# An antibody Fv against an archaeal nucleoside triphosphate pyrophosphatase

The target is an archaeal nucleoside triphosphate pyrophosphatase: MQVWLASASERRAQLLKEFGFQVKAEALHEHQEIRKCGFTVSQMVKSICTSKVDSAIKEWPSTFDGIAIVADTLVQDPDDAHLALGQPEDEYSAVAVLSRLSGRRHAVWSATALISKTIIEGDGEELLISPGWYAKIWLERALVEIEDLGAHALDDLVSSGSWRGKAGGYDMAGAISEYSQLVDGNEMVVLGLATGAIQTLYEITGVNPSE

The starting Fv, numbered sequentially along each chain: VH: DVQLQESGPSLVKPSQTLSLTCSVTGDSDFAGGLSWIRKFPGNRLEYMGYVSYGQKTRYNPSLKSRISITRDTSKNQYYLDLNSVTTEDTATYYCANKRLPYWGQGTLVTVSA VL: DIVLTQSPATLSVTPGNSVSLSCRASQSLGLDLHWYQQKSHESPRLLIKYLMMLESGIPSRFRGRGRGTRFRLSINSVETEDFGMYFCQQNNNLSITFGGGTKLEIK

Modelled complex:
């Protein structure tokens, strides 16, 4: 079965390939702006992922009869469940975000949706969309603890460049791994995919890890 | 490549403290903390605990009153102390990195009078 | 603590045949289940992480699968090098536990 990853994230594509899926990664062309006042980070991530479902249906290749994947991941501020920590624009912003996370626990939320022209069996939440389309969404949380970062550690993390293009200014699989612990949930959520979606995709495609 | 090597006594008397060292060589960027695991006669594995890079510890609750795991960053060495041992502490002791893909070769410790 | 129960305790197989080893958890794990192999006088070796992701260098005859609380490790066409102990392991919520193991031995 063909799998379309409708995401620009190289990390998500790499993870799905490591699980053994035959994935074609092609990002969505339409921008989806879903910024509502009063939403929690968990509500924002689900809303953004849901709008990506709609965009994927609109951009659906006419000959494609497989499964599409859309996803979104947000890093929640340690003190404010309504504030998402974005990608830092420069080294100064990276220091500020990492200092914000230092010595604290924070939530990471991932939403992942599967889309098909056939019924999707699984434990995800069914999305009500146009007749003839089927979609399920998973919303999952991980809790990450960052150790107290001294000036030396902050300088090392920032100078490494591992913060570039990363929500919250870090990659759990990168340089920050020495200073971080997963307190609750699964690492895949921090890396950008809900685990229920991966499990469902595995069951539907029947993927074997092979040569 | 990373190499982990356990060292210490192979025989300890009951009521004494079992003390082991894990030496890390081959990669100065050894990631994260270090864990200790033991395998009893009969092949049961027990996770004992870890120490993080920042020297935070987490211990198996069944051992919490007797265990200490510490780190010497200057020597790239990690230590296990298990107090008040009994014959039930006879096991092969392994150190491993926090994510458990790299394990030492293990050292058998016998607790006997 | 999350209890992992492996069965059978011992499994005898002729090389070339296929086997399936079971691991059952006391609560749902999602993808947080891993498999280790330990041969006599060797350290445990990670085979499969996150239920189904093969560790680098592990032959494709090994396959993990499962859902919820029920998990299996399959070995297609067992080779003589595959005999030894197999353990499942979980690390949910910083709690790390191992199953009691399955011994795979020559029939």
């Amino acid at each position: 079965m063909q799998v379309w990853l409708a995401s620009a994230s190289e990390r998500r594509a790499q993870l799905l390939k490591e699980f053994g899926f035959q994935v074609k990664a092609e990002a969505l062309h339409e921008h989806q702006e879903i910024r509502k006042c009063g939403f929690t980070v968990s509500q924002m991530v689900k809303s953004i992922c849901t709008s990506k479902v709609d965009s994927a249906i609109k951009e659906w290749p006419s000959t494609f009869d497989g499964i599409a994947i859309v996803a979104d991941t947000l890093v929640q501020d340690p003190d404010d469940a309504h504030l998402a920590l974005g990608q830092p624009e420069d080294e100064y912003s990276a220091v500020a975000v990492l200092s914000r996370l230092s010595g604290r626990r924070h939530a990471v939320w991932s939403a992942t949706a599967l889309i098909s022209k056939t019924i999707i069996e699984g434990d995800g939440e069914e999305l009500l969309i146009s007749p003839g389309w089927y979609a399920k969404i998973w919303l999952e949380r991980a809790l990450v603890e960052i150790e107290d970062l001294g000036a030396h550690a902050l300088d090392d993390l920032v100078s490494s460049g591992s913060w570039r293009g990363k929500a919250g200014g870090y990659d759990m699989a990168g340089a920050i791994s020495e200073y971080s612990q997963l307190v609750d949930g699964n690492e895949m959520v921090v890396l950008g995919l809900a685990t229920g979606a991966i499990q469902t995709l595995y069951e539907i495609t029947g993927v074997n890890p092979s040569e | 490549d990373v190499q982990l090597q356990e060292s210490g006594p192979s025989l300890v008397k009951p009521s004494q403290t079992l003390s082991l060292t894990c030496s890390v060589t081959g990669d100065s960027d050894f990631a994260g903390g270090l864990s200790w695991i033991r395998k009893f006669p009969g092949n049961r594995l027990e996770y004992m605990g870890y120490v993080s890079y920042g020297q935070k510890t987490r211990y198996n609750p069944s051992l919490k009153s007797r265990i200490s795991i510490t780190r010497d960053t200057s020597k790239n060495q990690y230590y296990l102390d298990l107090n008040s041992v009994t014959t039930e502490d006879t096991a092969t002791y392994y150190c491993a990195n926090k994510r458990l893909p790299y394990w030492g070769q293990g050292t058998l410790v016998t607790v006997s009078a | 603590d999350i209890v992992l129960t492996q069965s059978p305790a011992t499994l005898s197989v002729t090389p070339g045949n296929s086997v399936s080893l079971s691991c059952r958890a006391s609560q749902s794990l999602g993808l947080d289940l891993h498999w280790y192999q330990q041969k006599s006088h060797e350290s445990p070796r990670l085979l499969i992480k996150y239920l189904m992701m093969l560790e680098s260098g592990i032959p494709s005859r090994f396959r993990g699968r499962g859902r919820g609380t029920r998990f299996r490790l399959s070995i297609n066409s067992v080779e003589t090098e595959d005999f030894g102990m197999y353990f499942c392991q979980q690390n949910n919520n910083l709690s790390i536990t191992f199953g009691g193991g399955t011994k795979l031995e020559i029939k």

All structures and binding outcomes described here come from computational prediction, not from measurement.

## CDR-H2, CDR-H3 and CDR-L1

Step 1 combines heavy-chain D29K and S52Y with light-chain L31F, and is predicted to leave a far poorer binder than the starting design. Heavy-chain position 52 trades its hydrogen bond to target E147 for packing against E147 and Q181, while position 29 has no steady contact either way. In CDR-L1, the phenylalanine keeps the leucine's contacts with target T195 and I198 and also reaches F19, Q199 and Y202, but light-chain G64 loses its backbone hydrogen bond to Y202. The larger rings may fit these sites poorly.

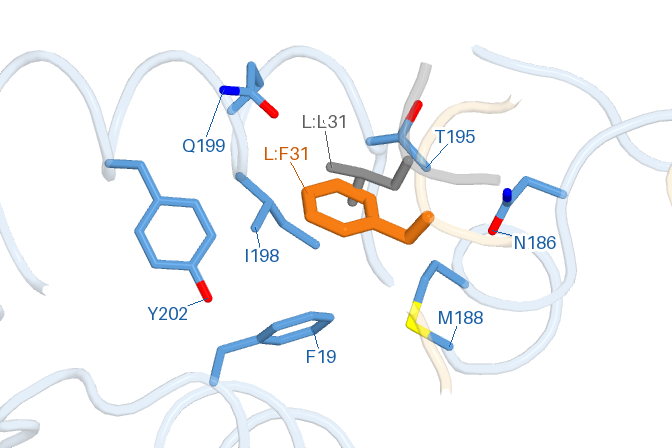
Light-chain L31F near target F19, T195, I198, Q199 and Y202, with the old side chain gray, the new one orange and target residues blue. The close-ups each come from a single predicted structure, whose polar contacts are dashed; the discussion ignores those that don't recur across predictions.

In step 2, the binder carrying heavy-chain R99K with light-chain D32S and S95N shows a predicted gain in affinity and becomes the current lead. Heavy-chain position 99 exchanges a salt bridge to target E187 for a hydrogen bond to the S177 backbone. Light-chain S32 hydrogen-bonds to target N186, which the aspartate only grazed, and neighboring L31 gains contact with target F19. Light-chain position 95 stays off the interface. A small neutral donor plausibly suits this acidic region better than aspartate, although no mutation is tested alone.

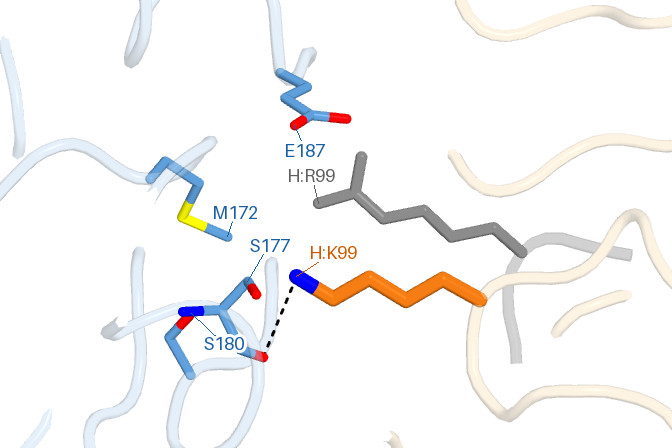
Heavy-chain R99K with target M172, S177, S180 and E187.

The predicted effect of light-chain L29M in step 3 is essentially neutral, and the current lead stays. The leucine only brushes target N186 and the methionine has no steady partner, so little is at stake. A new hydrogen bond from heavy-chain K98 to target Q181 brings no evident benefit.

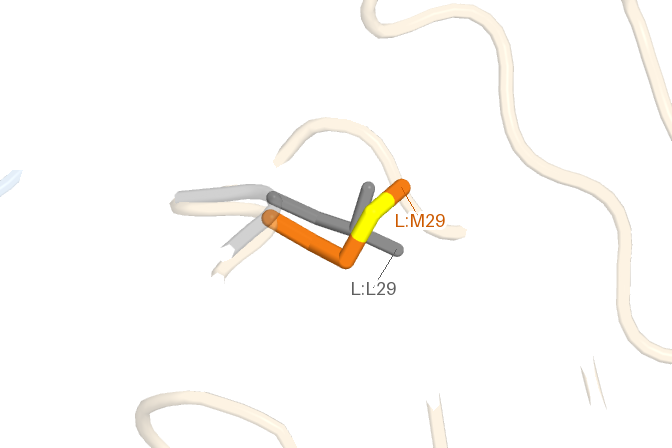
Light-chain L29M, with no target residue close enough to draw.

Step 4 evaluates heavy-chain Y50K, S52R and K56E, and the result is a looser predicted binder than the current lead. In this CDR-H2 cluster, K50 and R52 hydrogen-bond to target Q181, and R52 forms salt bridges with E145 and E147. However, heavy-chain position 56 gives up its own bridge to E145 and sets a negative charge beside it. That repulsion, or the loss of aromatic packing against Q181, may outweigh the new bonds.

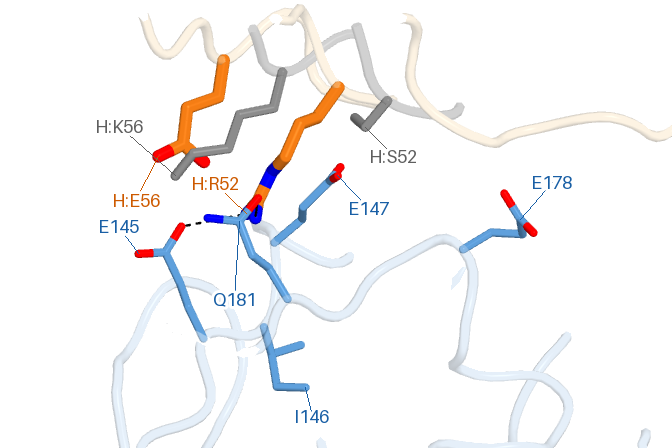
Heavy-chain S52R and K56E with target E145, E147, E178 and Q181.

Should light-chain L29P be made, as in step 5, recognition of the target is expected to deteriorate. The proline has no steady contact, and the interface even gains bonds elsewhere, including one from light-chain N93 to the target G185 backbone. Contacts do not explain the loss. Since methionine is tolerated here, proline's backbone constraint may be distorting CDR-L1.

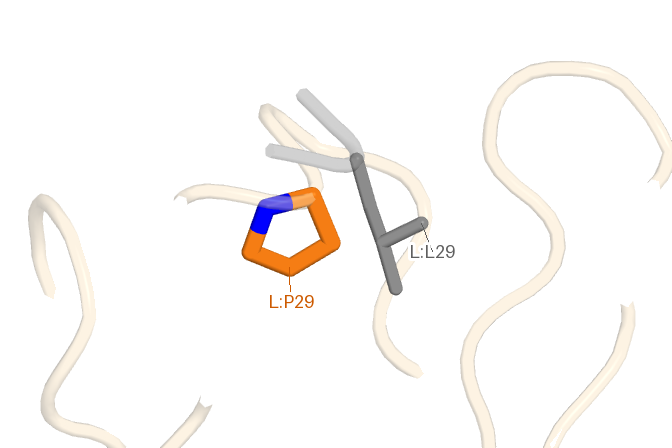
Light-chain L29P, with no target residue within drawing range.

Step 6 changes the binder by heavy-chain K56N and light-chain L31R and S32G. What follows is a severe predicted impairment. Heavy-chain N56 hydrogen-bonds to target E147 but forfeits the E145 salt bridge, and light-chain G32 loses the serine's bond to target N186. Light-chain R31 leaves target F19 and I198 and pairs with D123 and E140. The pose shifts, pulling light-chain Y50 off target F19 and M188, which suggests that new salt bridges compensate poorly for disrupted hydrophobic packing.

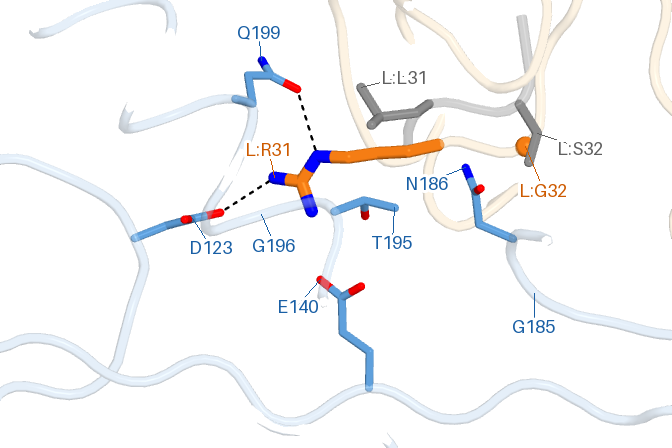
Light-chain L31R and S32G with target D123, E140, N186, T195 and Q199.

## CDR-L2 and the surrounding loops

Against the current lead, light-chain M52L in step 7 is predicted to give a better binder, and it is carried forward. Both residues lie against target F19 and Y202, so the contacts alone do not explain the gain. The branched, less flexible leucine may fit these aromatic rings more snugly and lose less freedom on binding.

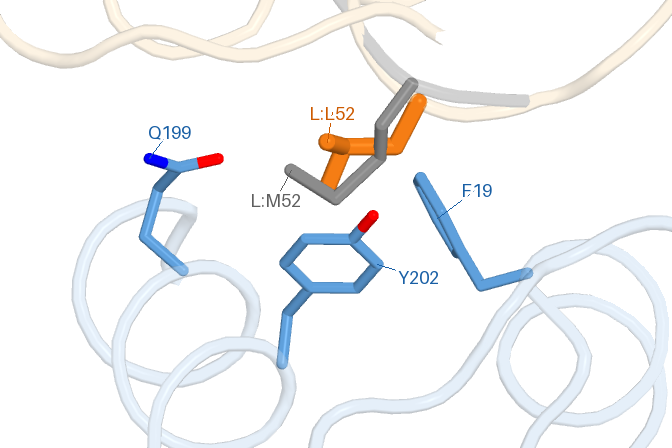
Light-chain M52L with target F19, Q199 and Y202.

In step 8, the binder with heavy-chain K98N and light-chain L54A and N91F shows a large predicted loss of affinity. The shorter heavy-chain N98 no longer reaches the backbone of target S180. Light-chain A54 merely skims target P209 and S210, and F91 loses a faint contact with L182 and G185. The missing CDR-H3 bond is a plausible cause, though a bulky ring could also disturb CDR-L3.

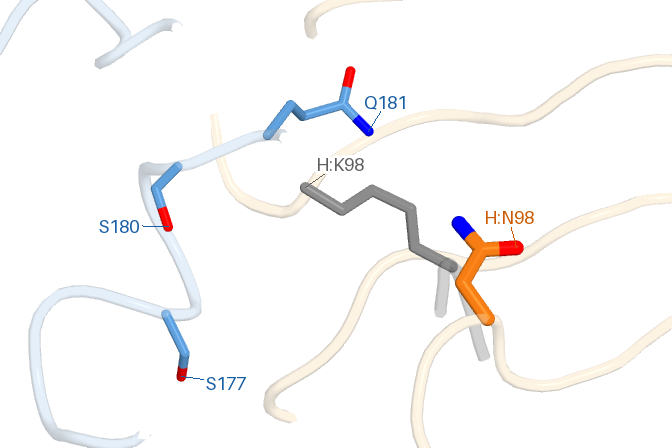
Heavy-chain K98N with target S177, S180 and Q181.

Heavy-chain D29V, in step 9, has a roughly neutral predicted effect and is not retained. Neither residue at this CDR-H1 position engages the target steadily, which probably explains why losing the charge matters little.

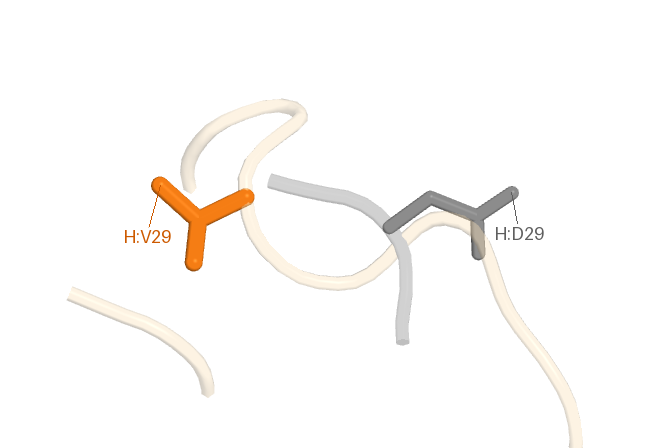
Heavy-chain D29V, with the old binder overlaid on the new pose and no target residue near enough to draw.

Step 10 tests light-chain Y50F, L51P and L94V, yielding a much looser predicted binder. Without its hydroxyl, light-chain position 50 cannot hydrogen-bond to target E187, and it also leaves F19. Light-chain P51 loses a slight contact with target Q199, while V94 loses both packing against Q181 and V183 and a backbone bond to V183. Framework bonds to target Q199 and V207 also vanish, so the damage appears widespread and cannot be assigned to one mutation.

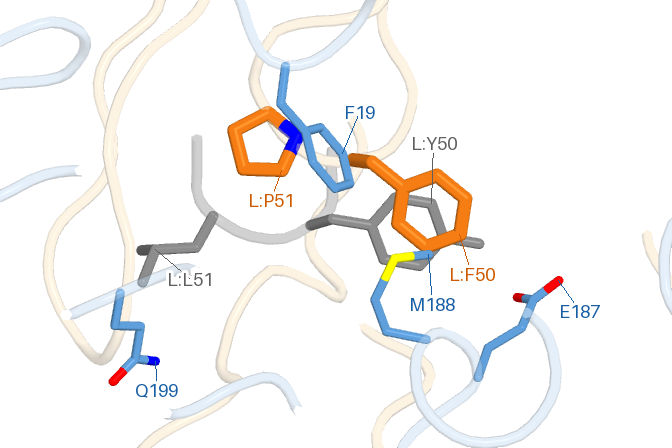
Light-chain Y50F and L51P with target F19, E187, M188 and Q199.

With heavy-chain Y53K and light-chain M53R and N91S in step 11, recognition is expected to continue much as before. Heavy-chain K53 lies against target E178 and Y179 and forms a salt bridge with E178. Light-chain R53 keeps the methionine's packing against target E18 and F19 and adds a bridge to E18, while S91 remains marginal. Such charge pairs may barely repay the cost of shedding water. The current lead is unchanged.

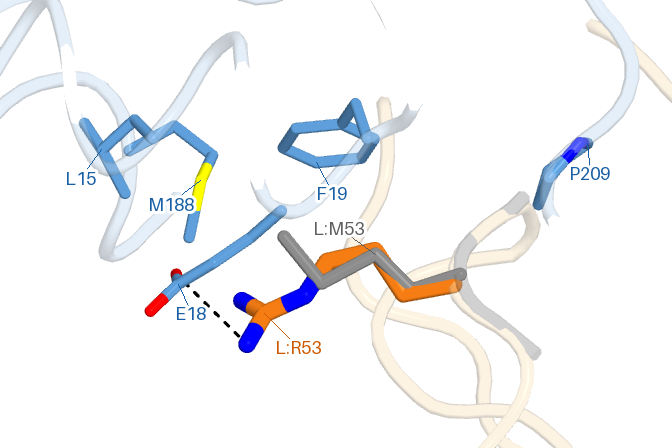
Light-chain M53R with target L15, E18, F19, M188 and P209.

## The heavy-chain loops and the light-chain contacts

Step 12 introduces heavy-chain G32K and Y53P and light-chain N92S. Predicted binding is enhanced, and this design becomes the current lead. Heavy-chain K32 and P53 rest against target E178, which their predecessors only grazed, and P53 also meets Y179. Heavy-chain G33 and Y50 gain hydrogen bonds to E178, and F30 settles against target A175. Light-chain S92 keeps the backbone bond to target G185. The gain plausibly reflects closer seating of the heavy-chain loops on this helix.

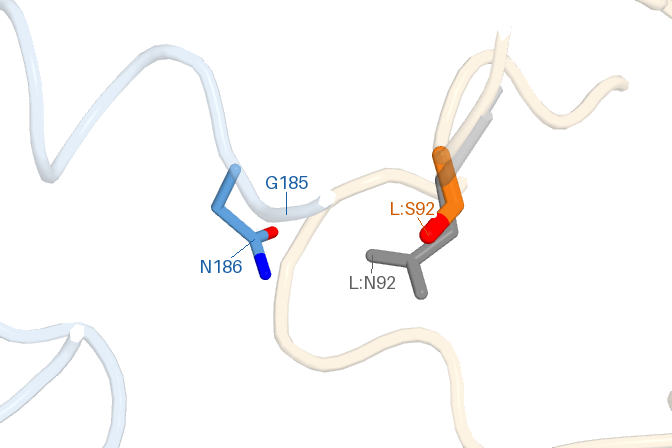
Light-chain N92S with target G185 and N186.

In step 13, heavy-chain G54S with light-chain L31P and L51R is predicted to leave a far poorer binder. The complex cannot be modelled reliably, so the new contacts are unknown. Heavy-chain G54 and light-chain L51 had only slight contacts, but light-chain L31 lay against target F19, T195, I198 and Q199 and bonded to N186 through its backbone. Proline, shorter and lacking an amide hydrogen, could compromise both roles.

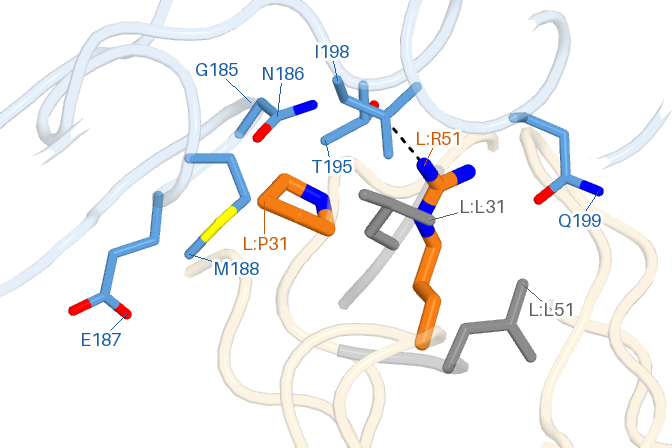
Light-chain L31P and L51R with target N186, T195, I198 and Q199.

The step 14 binder, carrying heavy-chain G33S, G54N and K56Y, shows about the same predicted affinity as the current lead, which stays. Heavy-chain S33 adds hydrogen bonds to target E178, N54 bonds to the L149 backbone, and Y56 preserves packing against E147. Meanwhile, heavy-chain Y50 loses its bonds to E178 and F30 leaves target A175, so gains and losses seem to cancel.

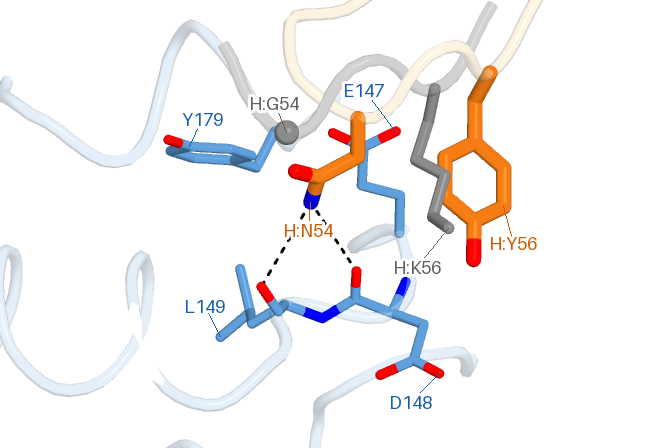
Heavy-chain G54N and K56Y with target E147, D148, L149 and Y179.

In step 15, the predicted effect of light-chain L54V, S92N and L94I is close to neutral, and they are not kept. Light-chain V54 loses contact with target P209, while I94 retains packing against Q181 and V183 and adds a backbone bond to V183. Light-chain N92 bonds to target G185 through its backbone just as serine does, suggesting that this side chain matters little.

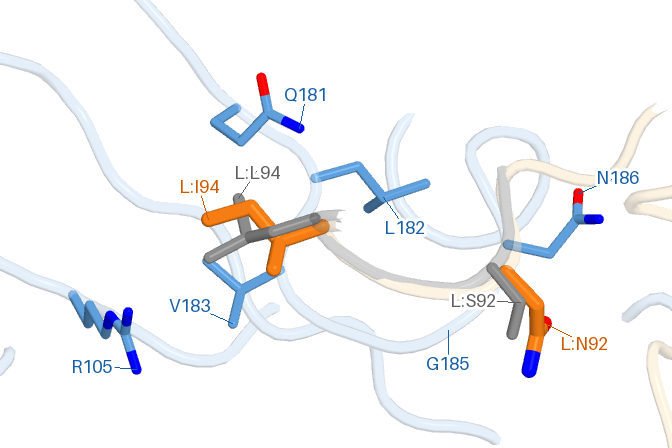
Light-chain L94I and S92N with target Q181, V183, G185 and N186.

## What the target asks of a binder

The best design is that of step 12, carrying heavy-chain G32K, Y53P and R99K and light-chain D32S, M52L, N92S and S95N. It is predicted to bind far better than the start, with a confidently modelled interface.

Its sequence is: VH: DVQLQESGPSLVKPSQTLSLTCSVTGDSDFAKGLSWIRKFPGNRLEYMGYVSPGQKTRYNPSLKSRISITRDTSKNQYYLDLNSVTTEDTATYYCANKKLPYWGQGTLVTVSA VL: DIVLTQSPATLSVTPGNSVSLSCRASQSLGLSLHWYQQKSHESPRLLIKYLLMLESGIPSRFRGRGRGTRFRLSINSVETEDFGMYFCQQNSNLNITFGGGTKLEIK

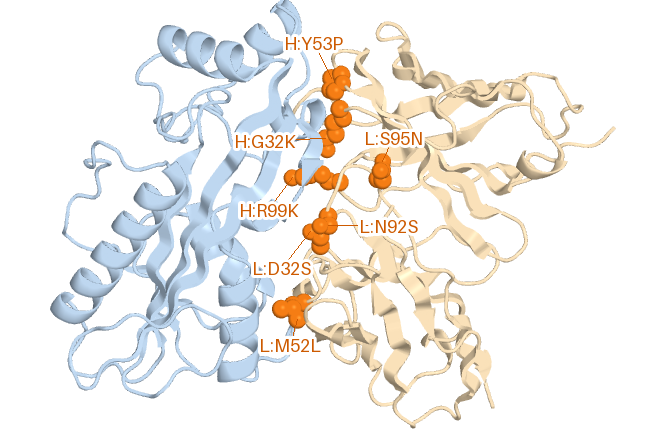
The whole final complex, with the target pale blue, the binder pale orange and side chains that differ from the start as orange spheres.

On the light chain, the predictions favor leucines at 31 and 52 against the hydrophobic surface of target F19, I198 and Y202, with the leucine at 52 the only gain traced to a single mutation. They also favor Y50 for its ring and its hydroxyl bond to target E187, a small hydrogen-bonding residue at 32 for N186, and leucine or isoleucine at 94 for V183.

On the heavy chain, they favor a close fit around target E178 from K32, Y50 and P53, serine at 52 for target E147, and long lysines at 98 and 99 to reach the S180 backbone and E187.

They disfavor proline at light-chain 29 and, on the less direct evidence of combined mutations, aromatic, charged or proline replacements at light-chain 31, a shortened heavy-chain 98, and an acid beside target E145. Extra salt bridges and hydrogen bonds bring no reliable predicted gain, especially when they displace existing packing.